The target was a glycosyltransferase from Bacteroides heparinolyticus, possibly a single domain of it. Its site combined a helix bearing E89, V93, S96 and H97, the adjoining Q99 to D101 loop, a loop around D119, and strand residues including K2, K4 and E35. All structures and binding outcomes here came from a model's predictions, and none was measured.

Target sequence: MKMKIAYCIPALYYPSGMERVLTMKANYLARQGHEIHIIITDGGDKKPYFPLDESVKVHQLNIDFEEPYKHFLLCRLWLYRQRMYKLKERLSVCLSHIQPDITISLLRRDINIIDRMKDGSIKIGEIHFDRLHYRYFNARWLPSVLNSYIQRRWMGNLVRELRKLSKFVVLTYEDLAYWTELDNVMVIPNPASFFP

Starting antibody Fv, numbered sequentially along each chain: VH: QVQLVQSGAEVKKPGASVKVSCKASGYTFTDYRIHWVRQAPGQRLEWMGWINPNIGNTKYSQKFQGRVTITRDTSASTAYMELSSLRSEDTAVYYCAGYRYDGRHDELNGYWGQGTLVTVSS VL: DIQMTQSPSTLSASVGDRVTITCRASQSILKYLAWYQQKPGKAPKLLIYDASKLQSGVPSRFSGSGSGTEFTLTISSLQPDDFATYYCQQLVRQPYTFGQGTKVEIK

Predicted complex (target, then binder):
């Protein structure tokens, strides 16, 4: 069955594991006849680090979450909120134009708004790292009790957003055990396990 | 040649339901979202909802939520729109329209059925 | 909901005239606007999508322009077959709303 799939990731120019896994999945699915779209927010005109199949379409929203970190603290908070409004607007329009069957979040800033998108696609979250490394908070200038409180709040917000999605995909059965508070979790192995 | 052929005109009494069919030919049925749009006499076109035939999910205009049901039969390449609790103001021509955005070629294709007149009178 | 307002509501023109129809959106729809032609008793026919792109089989005398909230459909040299009602539609946010129409009549 041919599917139209949209992935959300901040950028493609980094040589990281998330970009590698996404690129491998996108190329594999495109070669199987699926229509693949990748939606990015940062990196301007920078080329993808890993080569994409010609048929994979990249959509640049030009939000630039990296730019606010160049300003002082109060300005950074205001610019971040402006960026989130821009993301919500531009992602909504982009998905409504693409009309995908499935939209997949890689659990970046889009995870907080993807359930509100009214394009009609099935919304899926997919994590490429284990839970212990995702949304970790430890500020060295704060007491350990306050760090733990902030960490729990941040993870709690993520779990709340994941419950709103159709499915949440993890890479291994070991990872499944970390997400016991969710009833919409499934295991789909990393595509790298299919290439010798 | 792409073609959307709708079922024939219907006359209904208030409170009844109507189900209009839309049979597609000349393209892969599951590639196109099927929209339903109506036009009351002398009025503008009004979007009612759509179905994605590939996965069967739907969206409805809030105005029709609770009264409209859009379905499909992929083996027959046919979409259906059912409107319940009919009133006289539901008298209109009902159209199906197939739309596909091809992101690889940045191209939109849209085709319309011939329309189905539904008359609601006592 | 995004309101779509067309002007004029009715337009009288002669064969050979240049005809311009305007569509305004209540909020930005970027370029995602379609134009349709509808003759009495017939289904709408898609003319223009993405504000300016012609659907296959549509004569080149039809053109579209605009972005954001203001859009224009132009018929460069009106032909007898072009006397019809024209509608715009935004395709960015559900419900996908239409304009009220512009009837192009024989002068």
């Amino acid at each position: 069955m041919k599917m139209k799939i949209a992935y959300c990731i901040p950028a493609l120019y980094y040589p990281s594991g998330m970009e590698r896994v996404l690129t491998m999945k996108a190329n594999y699915l495109a070669r199987q006849g699926h229509e693949i779209h990748i939606i990015i927010t940062d990196g301007g005109d920078k080329k993808p680090y890993f080569p994409l199949d010609e048929s994979v379409k990249v959509h640049q929203l030009n939000i630039d979450f990296e730019e606010p970190y160049k300003h002082f603290l109060l300005c950074r908070l205001w610019l971040y909120r402006q960026r989130m409004y821009k993301l919500k607007e531009r992602l909504s329009v982009c998905l409504s134009h693409i009309q995908p069957d499935i939209t997949i979040s890689l659990l970046r800033r889009d995870i907080n708004i993807i359930d509100r998108m009214k394009d009609g696609s099935i919304k899926i979250g997919e994590i490429h790292f284990d839970r212990l490394h995702y949304r970790y908070f430890n500020a060295r200038w704060l007491p350990s009790v306050l760090n733990s409180y902030i960490q729990r709040r941040w993870m709690g917000n993520l779990v709340r957003e994941l419950r709103k999605l159709s499915k949440f995909v993890v890479l291994t059965y070991e990872d499944l055990a970390y997400w016991t508070e969710l009833d919409n979790v499934m295991v789909i192995p990393n595509p790298a396990s299919f290439f010798p | 040649q792409v073609q959307l052929v709708q079922s024939g005109a219907e006359v209904k009494k208030p409170g009844a339901s109507v189900k209009v069919s839309c049979k597609a030919s000349g393209y892969t049925f599951t590639d196109y979202r099927i929209h339903w749009v109506r036009q009351a006499p002398g009025q503008r076109l009004e979007w009612m909802g759509w179905i994605n035939p590939n996965i069967g999910n739907t969206k409805y205009s809030q105005k029709f939520q609770g009264r409209v049901t859009i379905t499909r039969d992929t083996s027959a390449s046919t979409a259906y729109m059912e409107l319940s609790s009919l009133r006289s103001e539901d008298t209109a021509v009902y159209y199906c329209a197939g739309y596909r955005y091809d992101g690889r070629h940045d191209e939109l294709n849209g085709y319309w059925g011939q329309g189905t007149l539904v008359t609601v009178s006592s | 909901d995004i309101q779509m307002t067309q002007s004029p509501s009715t337009l009288s023109a002669s064969v050979g005239d240049r005809v311009t129809i305007t569509c305004r959106a209540s909020q930005s729809i970027l370029k995602y606007l379609a134009w349709y032609q509808q003759k009495p008793g017939k289904a709408p026919k898609l003319l223009i999508y993405d504000a300016s792109k012609l659907q296959s089989g549509v004569p080149s005398r039809f053109s579209g322009s605009g972005s954001g909230t203001e859009f224009t459909l132009t018929i460069s040299s009106l032909q007898p077959d072009d006397f019809a009602t024209y509608y715009c539609q935004q395709l960015v946010r559900q419900p996908y709303t239409f304009g009220q129409g512009t009837k192009v009549e024989i002068k």

At the start, heavy CDR-H2 and R33 faced the target's loops, heavy CDR-H3 lay between its strands and H97, and the light chain covered the helix.

Light L30Y gave a predicted gain. The leucine in CDR-L1 had only rested against target V93. Tyrosine kept that contact and added a hydrogen bond to target E89, probably suiting a spot where a nonpolar side chain sits beside a carboxylate. This mutant became the best design so far.

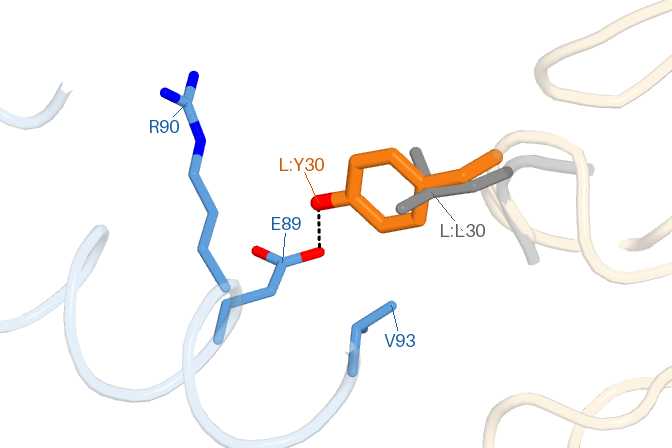
Light L30Y near target E89, R90 and V93, with the old side chain gray, the new one orange and target residues blue. Dashes in these pictures mark polar contacts in a single prediction; a bond that most other predictions lack is treated as absent in the text.

With heavy N54G/Y101H, computed binding went down sharply. Heavy N54 had hydrogen-bonded to target D101 and the K2 backbone, which a glycine has no side chain to do. Heavy Y101 had packed against target H97 and I98. The model could not place the mutant reliably, so its contacts were unknown.

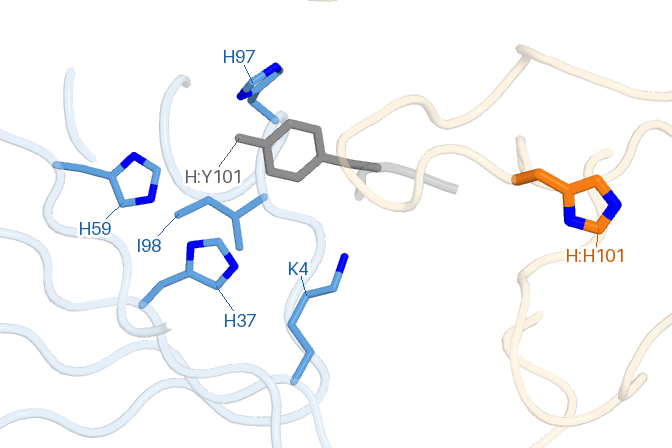
Heavy Y101H, overlaid on the earlier pose, near target K4, H97 and I98.

Heavy Y101V with light Y30H was expected to be a much weaker binder. Valine lacks the reach of the ring that lay against target H97 and I98, and histidine may have been too short to bond with target E89. With no trustworthy pose, both explanations remained inferences.

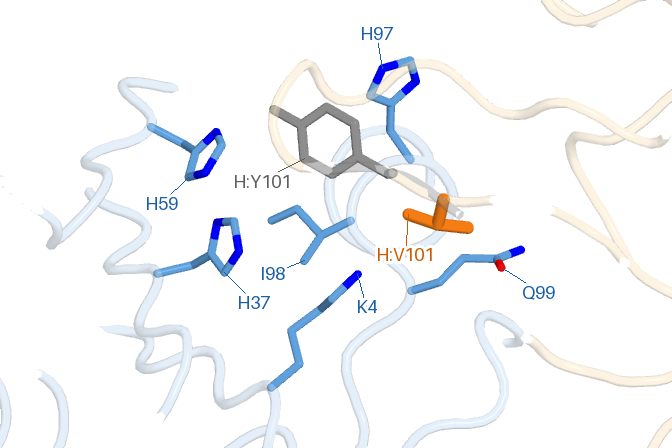
Heavy Y101V near target K4, H97, I98 and Q99.

Heavy I55T with light Y30L left predicted affinity about level. Threonine lost the isoleucine's contacts with target D101 and I122, while the leucine gave up the E89 bond and lay against target R90, V93 and C94. The pose also shifted: heavy R33 left its loop partners, and light Y32 bonded to target H59. New contacts may have offset the lost ones, and the substitutions were not kept.

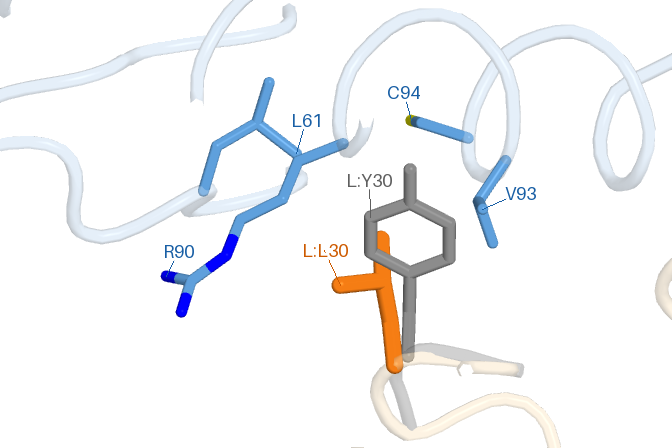
Light Y30L near target R90, V93 and C94, with the old binder overlaid on the new pose.

A large predicted loss followed heavy R33Y with light Y96G. The arginine in CDR-H1 had lain along target Q99 and hydrogen-bonded to the backbone of P100 and D119, whereas light Y96 only grazed target S96. The arginine seemed the likelier cause, but the pose was too uncertain to tell.

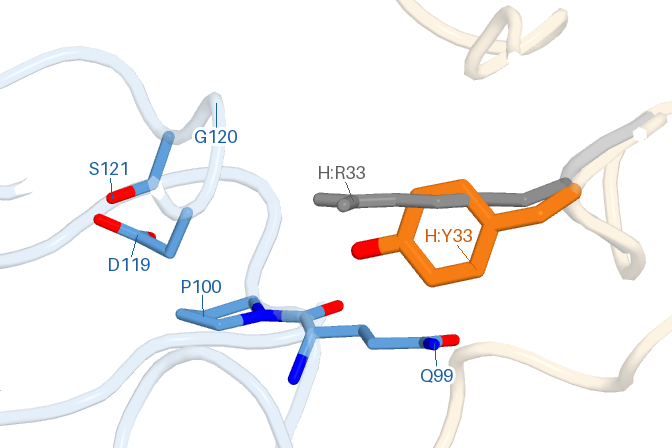
Heavy R33Y, overlaid on the earlier pose, near target Q99, P100 and D119.

Heavy R33Y/N57Y with light Y32L came out far behind in the prediction. Besides the arginine, it replaced an asparagine bonded to the target G120 backbone and a ring resting on target V93 and H97. No dependable pose emerged, and the three effects could not be separated.

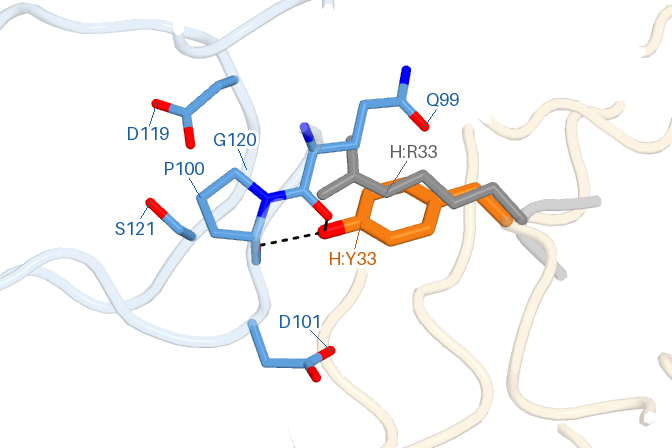
Heavy R33Y near target Q99, P100, D119 and G120.

Predicted affinity was higher for heavy R100Y/G110A with light R93Y. Light R93, initially salt-bridged to target E89, by then only brushed the helix. Tyrosine there bonded to E89 and packed against target V93, echoing light Y30. Heavy R100Y removed a positive charge near target K2, possibly easing repulsion, though neither new heavy residue made steady contact. No single substitution could be credited, and all three entered the best design so far.

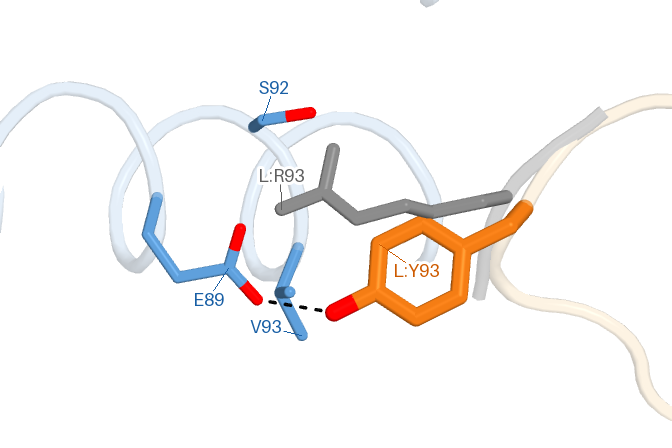
Light R93Y near target E89, S92 and V93.

For light Y93P/Q94I, computed binding fell steeply. Proline cannot make the tyrosine's bond to target E89 and may have distorted CDR-L3, while isoleucine lacks the amide that had bonded to the target K118 backbone. The mutant's position on the target was unresolved.

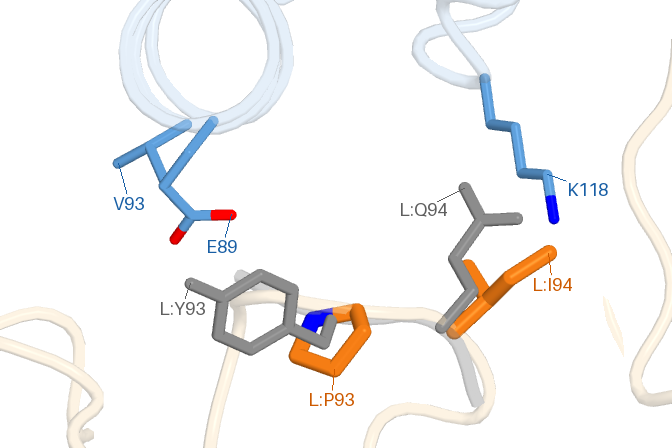
Light Y93P/Q94I, overlaid on the earlier pose, near target E89, V93 and K118.

Light Q94D made little difference to predicted binding. The shorter aspartate lost the backbone bond and only skimmed target K118, which light Y93 now leaned against. That bond therefore looked dispensable, pointing to Y93P as the likelier problem in the previous mutant. Glutamine was retained.

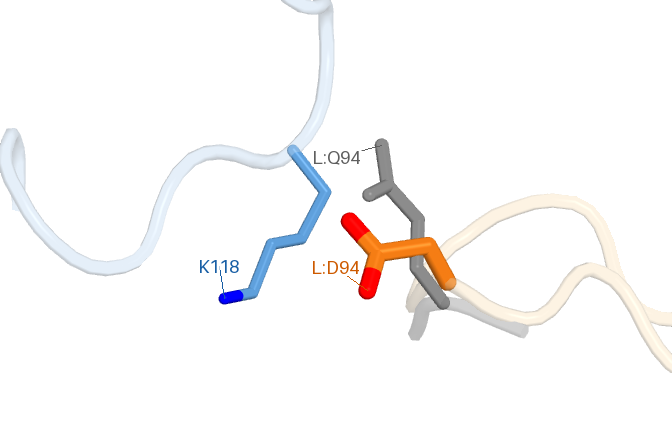
Light Q94D near target K118, with the old binder overlaid on the new pose.

Heavy N57S with light Y30T/Y32L was expected to be a weaker binder. Serine lost the bond to target G120, threonine touched target E89 without bonding to it, and leucine kept target V93 but traded H97 for S92. A new bond from light D50 to target H97 apparently did not compensate for these smaller side chains.

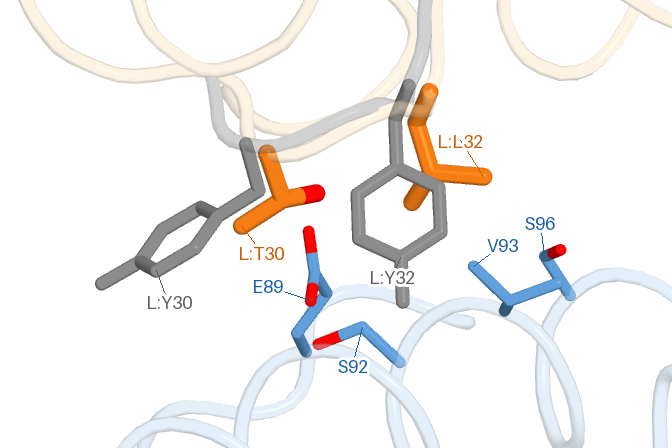
Light Y30T/Y32L near target E89, S92, V93 and S96, with the old binder overlaid on the new pose.

Heavy G56D/N109K came out ahead in the prediction and became the best design so far. Neither position, in CDR-H2 and CDR-H3 respectively, touched the target steadily before or after, so the contacts offered no explanation. Loop shape or longer-range electrostatics may have contributed.

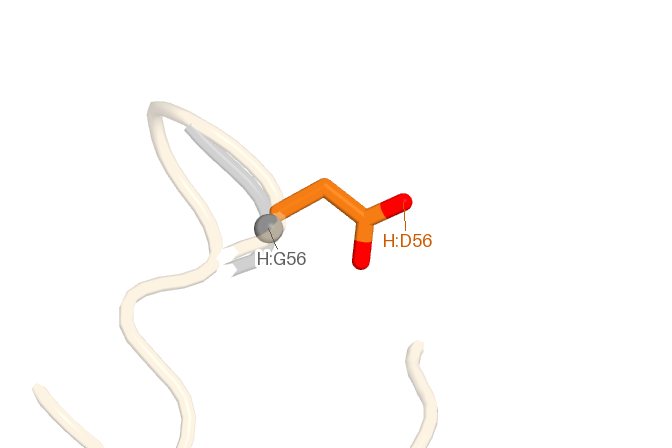
Heavy G56D, with no target residue close enough to be drawn.

Heavy N54W/Y101H with light Y32F brought a predicted loss. Tryptophan replaced the asparagine's hydrogen bonds with packing against target M1, M3 and D101. Histidine kept the backbone bond to target K4 and still touched H97, but lost the H97 hydrogen bond and the I98 contact. Phenylalanine preserved the contacts with target V93 and H97, making the heavy substitutions the likelier causes.

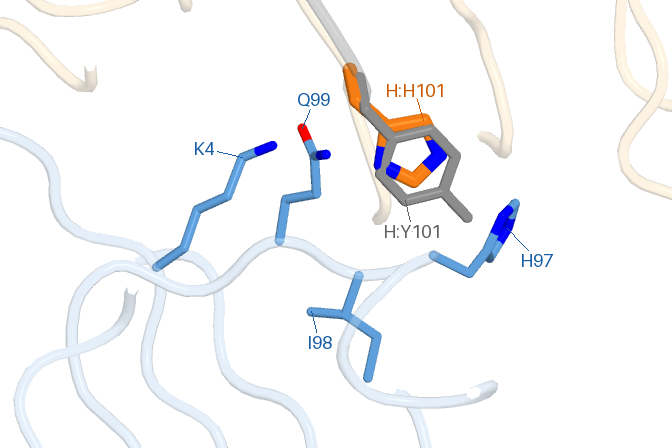
Heavy Y101H near target K4, H97 and I98.

Predicted affinity was far lower for heavy R33Y with light Y30L. The tyrosine reproduced the arginine's contacts with target Q99, P100 and D119. The leucine lost the bond to target E89, and light Y93 slipped off target V93. These changes hardly explained so large a drop. Arginine's charge may have mattered near acidic target D101 and D119, since every mutant with R33Y fared badly, although it was never tried alone.

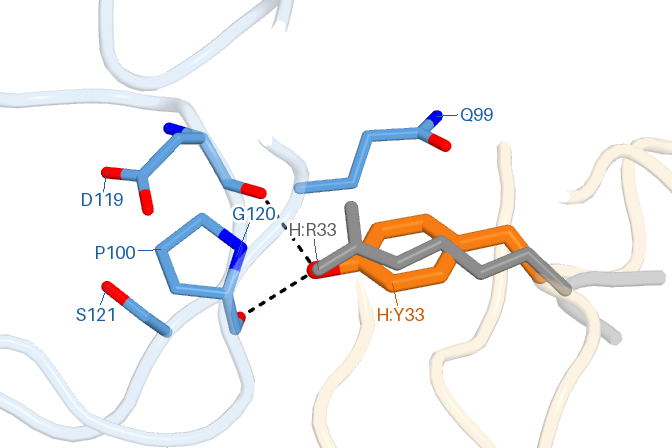
Heavy R33Y near target Q99, P100, D119 and G120.

Computed binding was essentially unchanged by heavy Y99N. The CDR-H3 tyrosine had no steady target contact, and asparagine only brushed target Q99, so the position seemed to contribute little directly. The substitution was not carried forward.

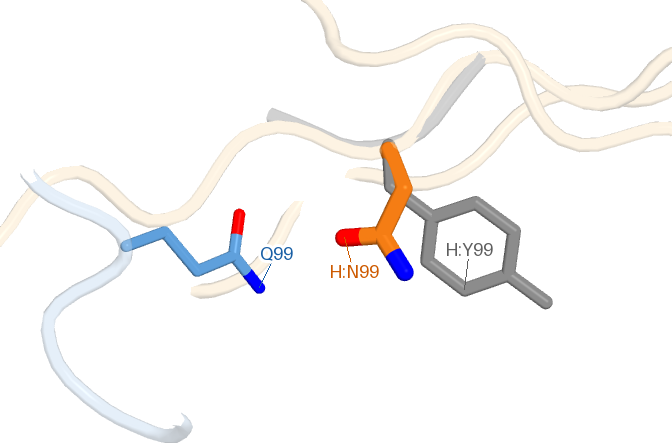
Heavy Y99N near target Q99.

The best design overall carried heavy G56D/R100Y/N109K/G110A and light L30Y/R93Y. It was expected to be a much stronger binder than the start, and its interface was modelled with confidence.

Final sequence: VH: QVQLVQSGAEVKKPGASVKVSCKASGYTFTDYRIHWVRQAPGQRLEWMGWINPNIDNTKYSQKFQGRVTITRDTSASTAYMELSSLRSEDTAVYYCAGYYYDGRHDELKAYWGQGTLVTVSS VL: DIQMTQSPSTLSASVGDRVTITCRASQSIYKYLAWYQQKPGKAPKLLIYDASKLQSGVPSRFSGSGSGTEFTLTISSLQPDDFATYYCQQLVYQPYTFGQGTKVEIK

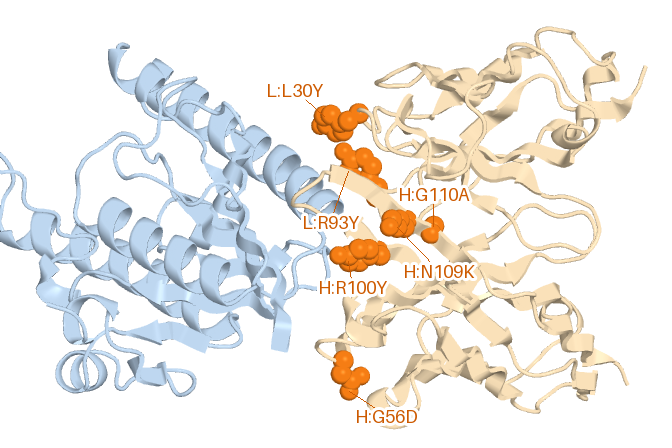
The final complex, with the target pale blue, the binder pale orange and side chains that differ from the start as orange spheres.

Against this target, the predictions favored tyrosines at light 30 and 93, each pairing a ring on target V93 with a hydrogen bond to E89, and an aromatic at light 32 over V93 and H97. On the heavy chain they favored arginine at 33 between the target loops, small amides at 52, 54 and 57 for target D101 and nearby backbone, and tyrosine at 101 against target H97 and I98. Light 94 and heavy 99 each tolerated a change. The substitutions to avoid, judged mostly from combined mutants, were tyrosine at heavy 33, smaller residues at heavy 101, glycine or tryptophan at heavy 54, proline at light 93, and shorter side chains at light 30 and 32.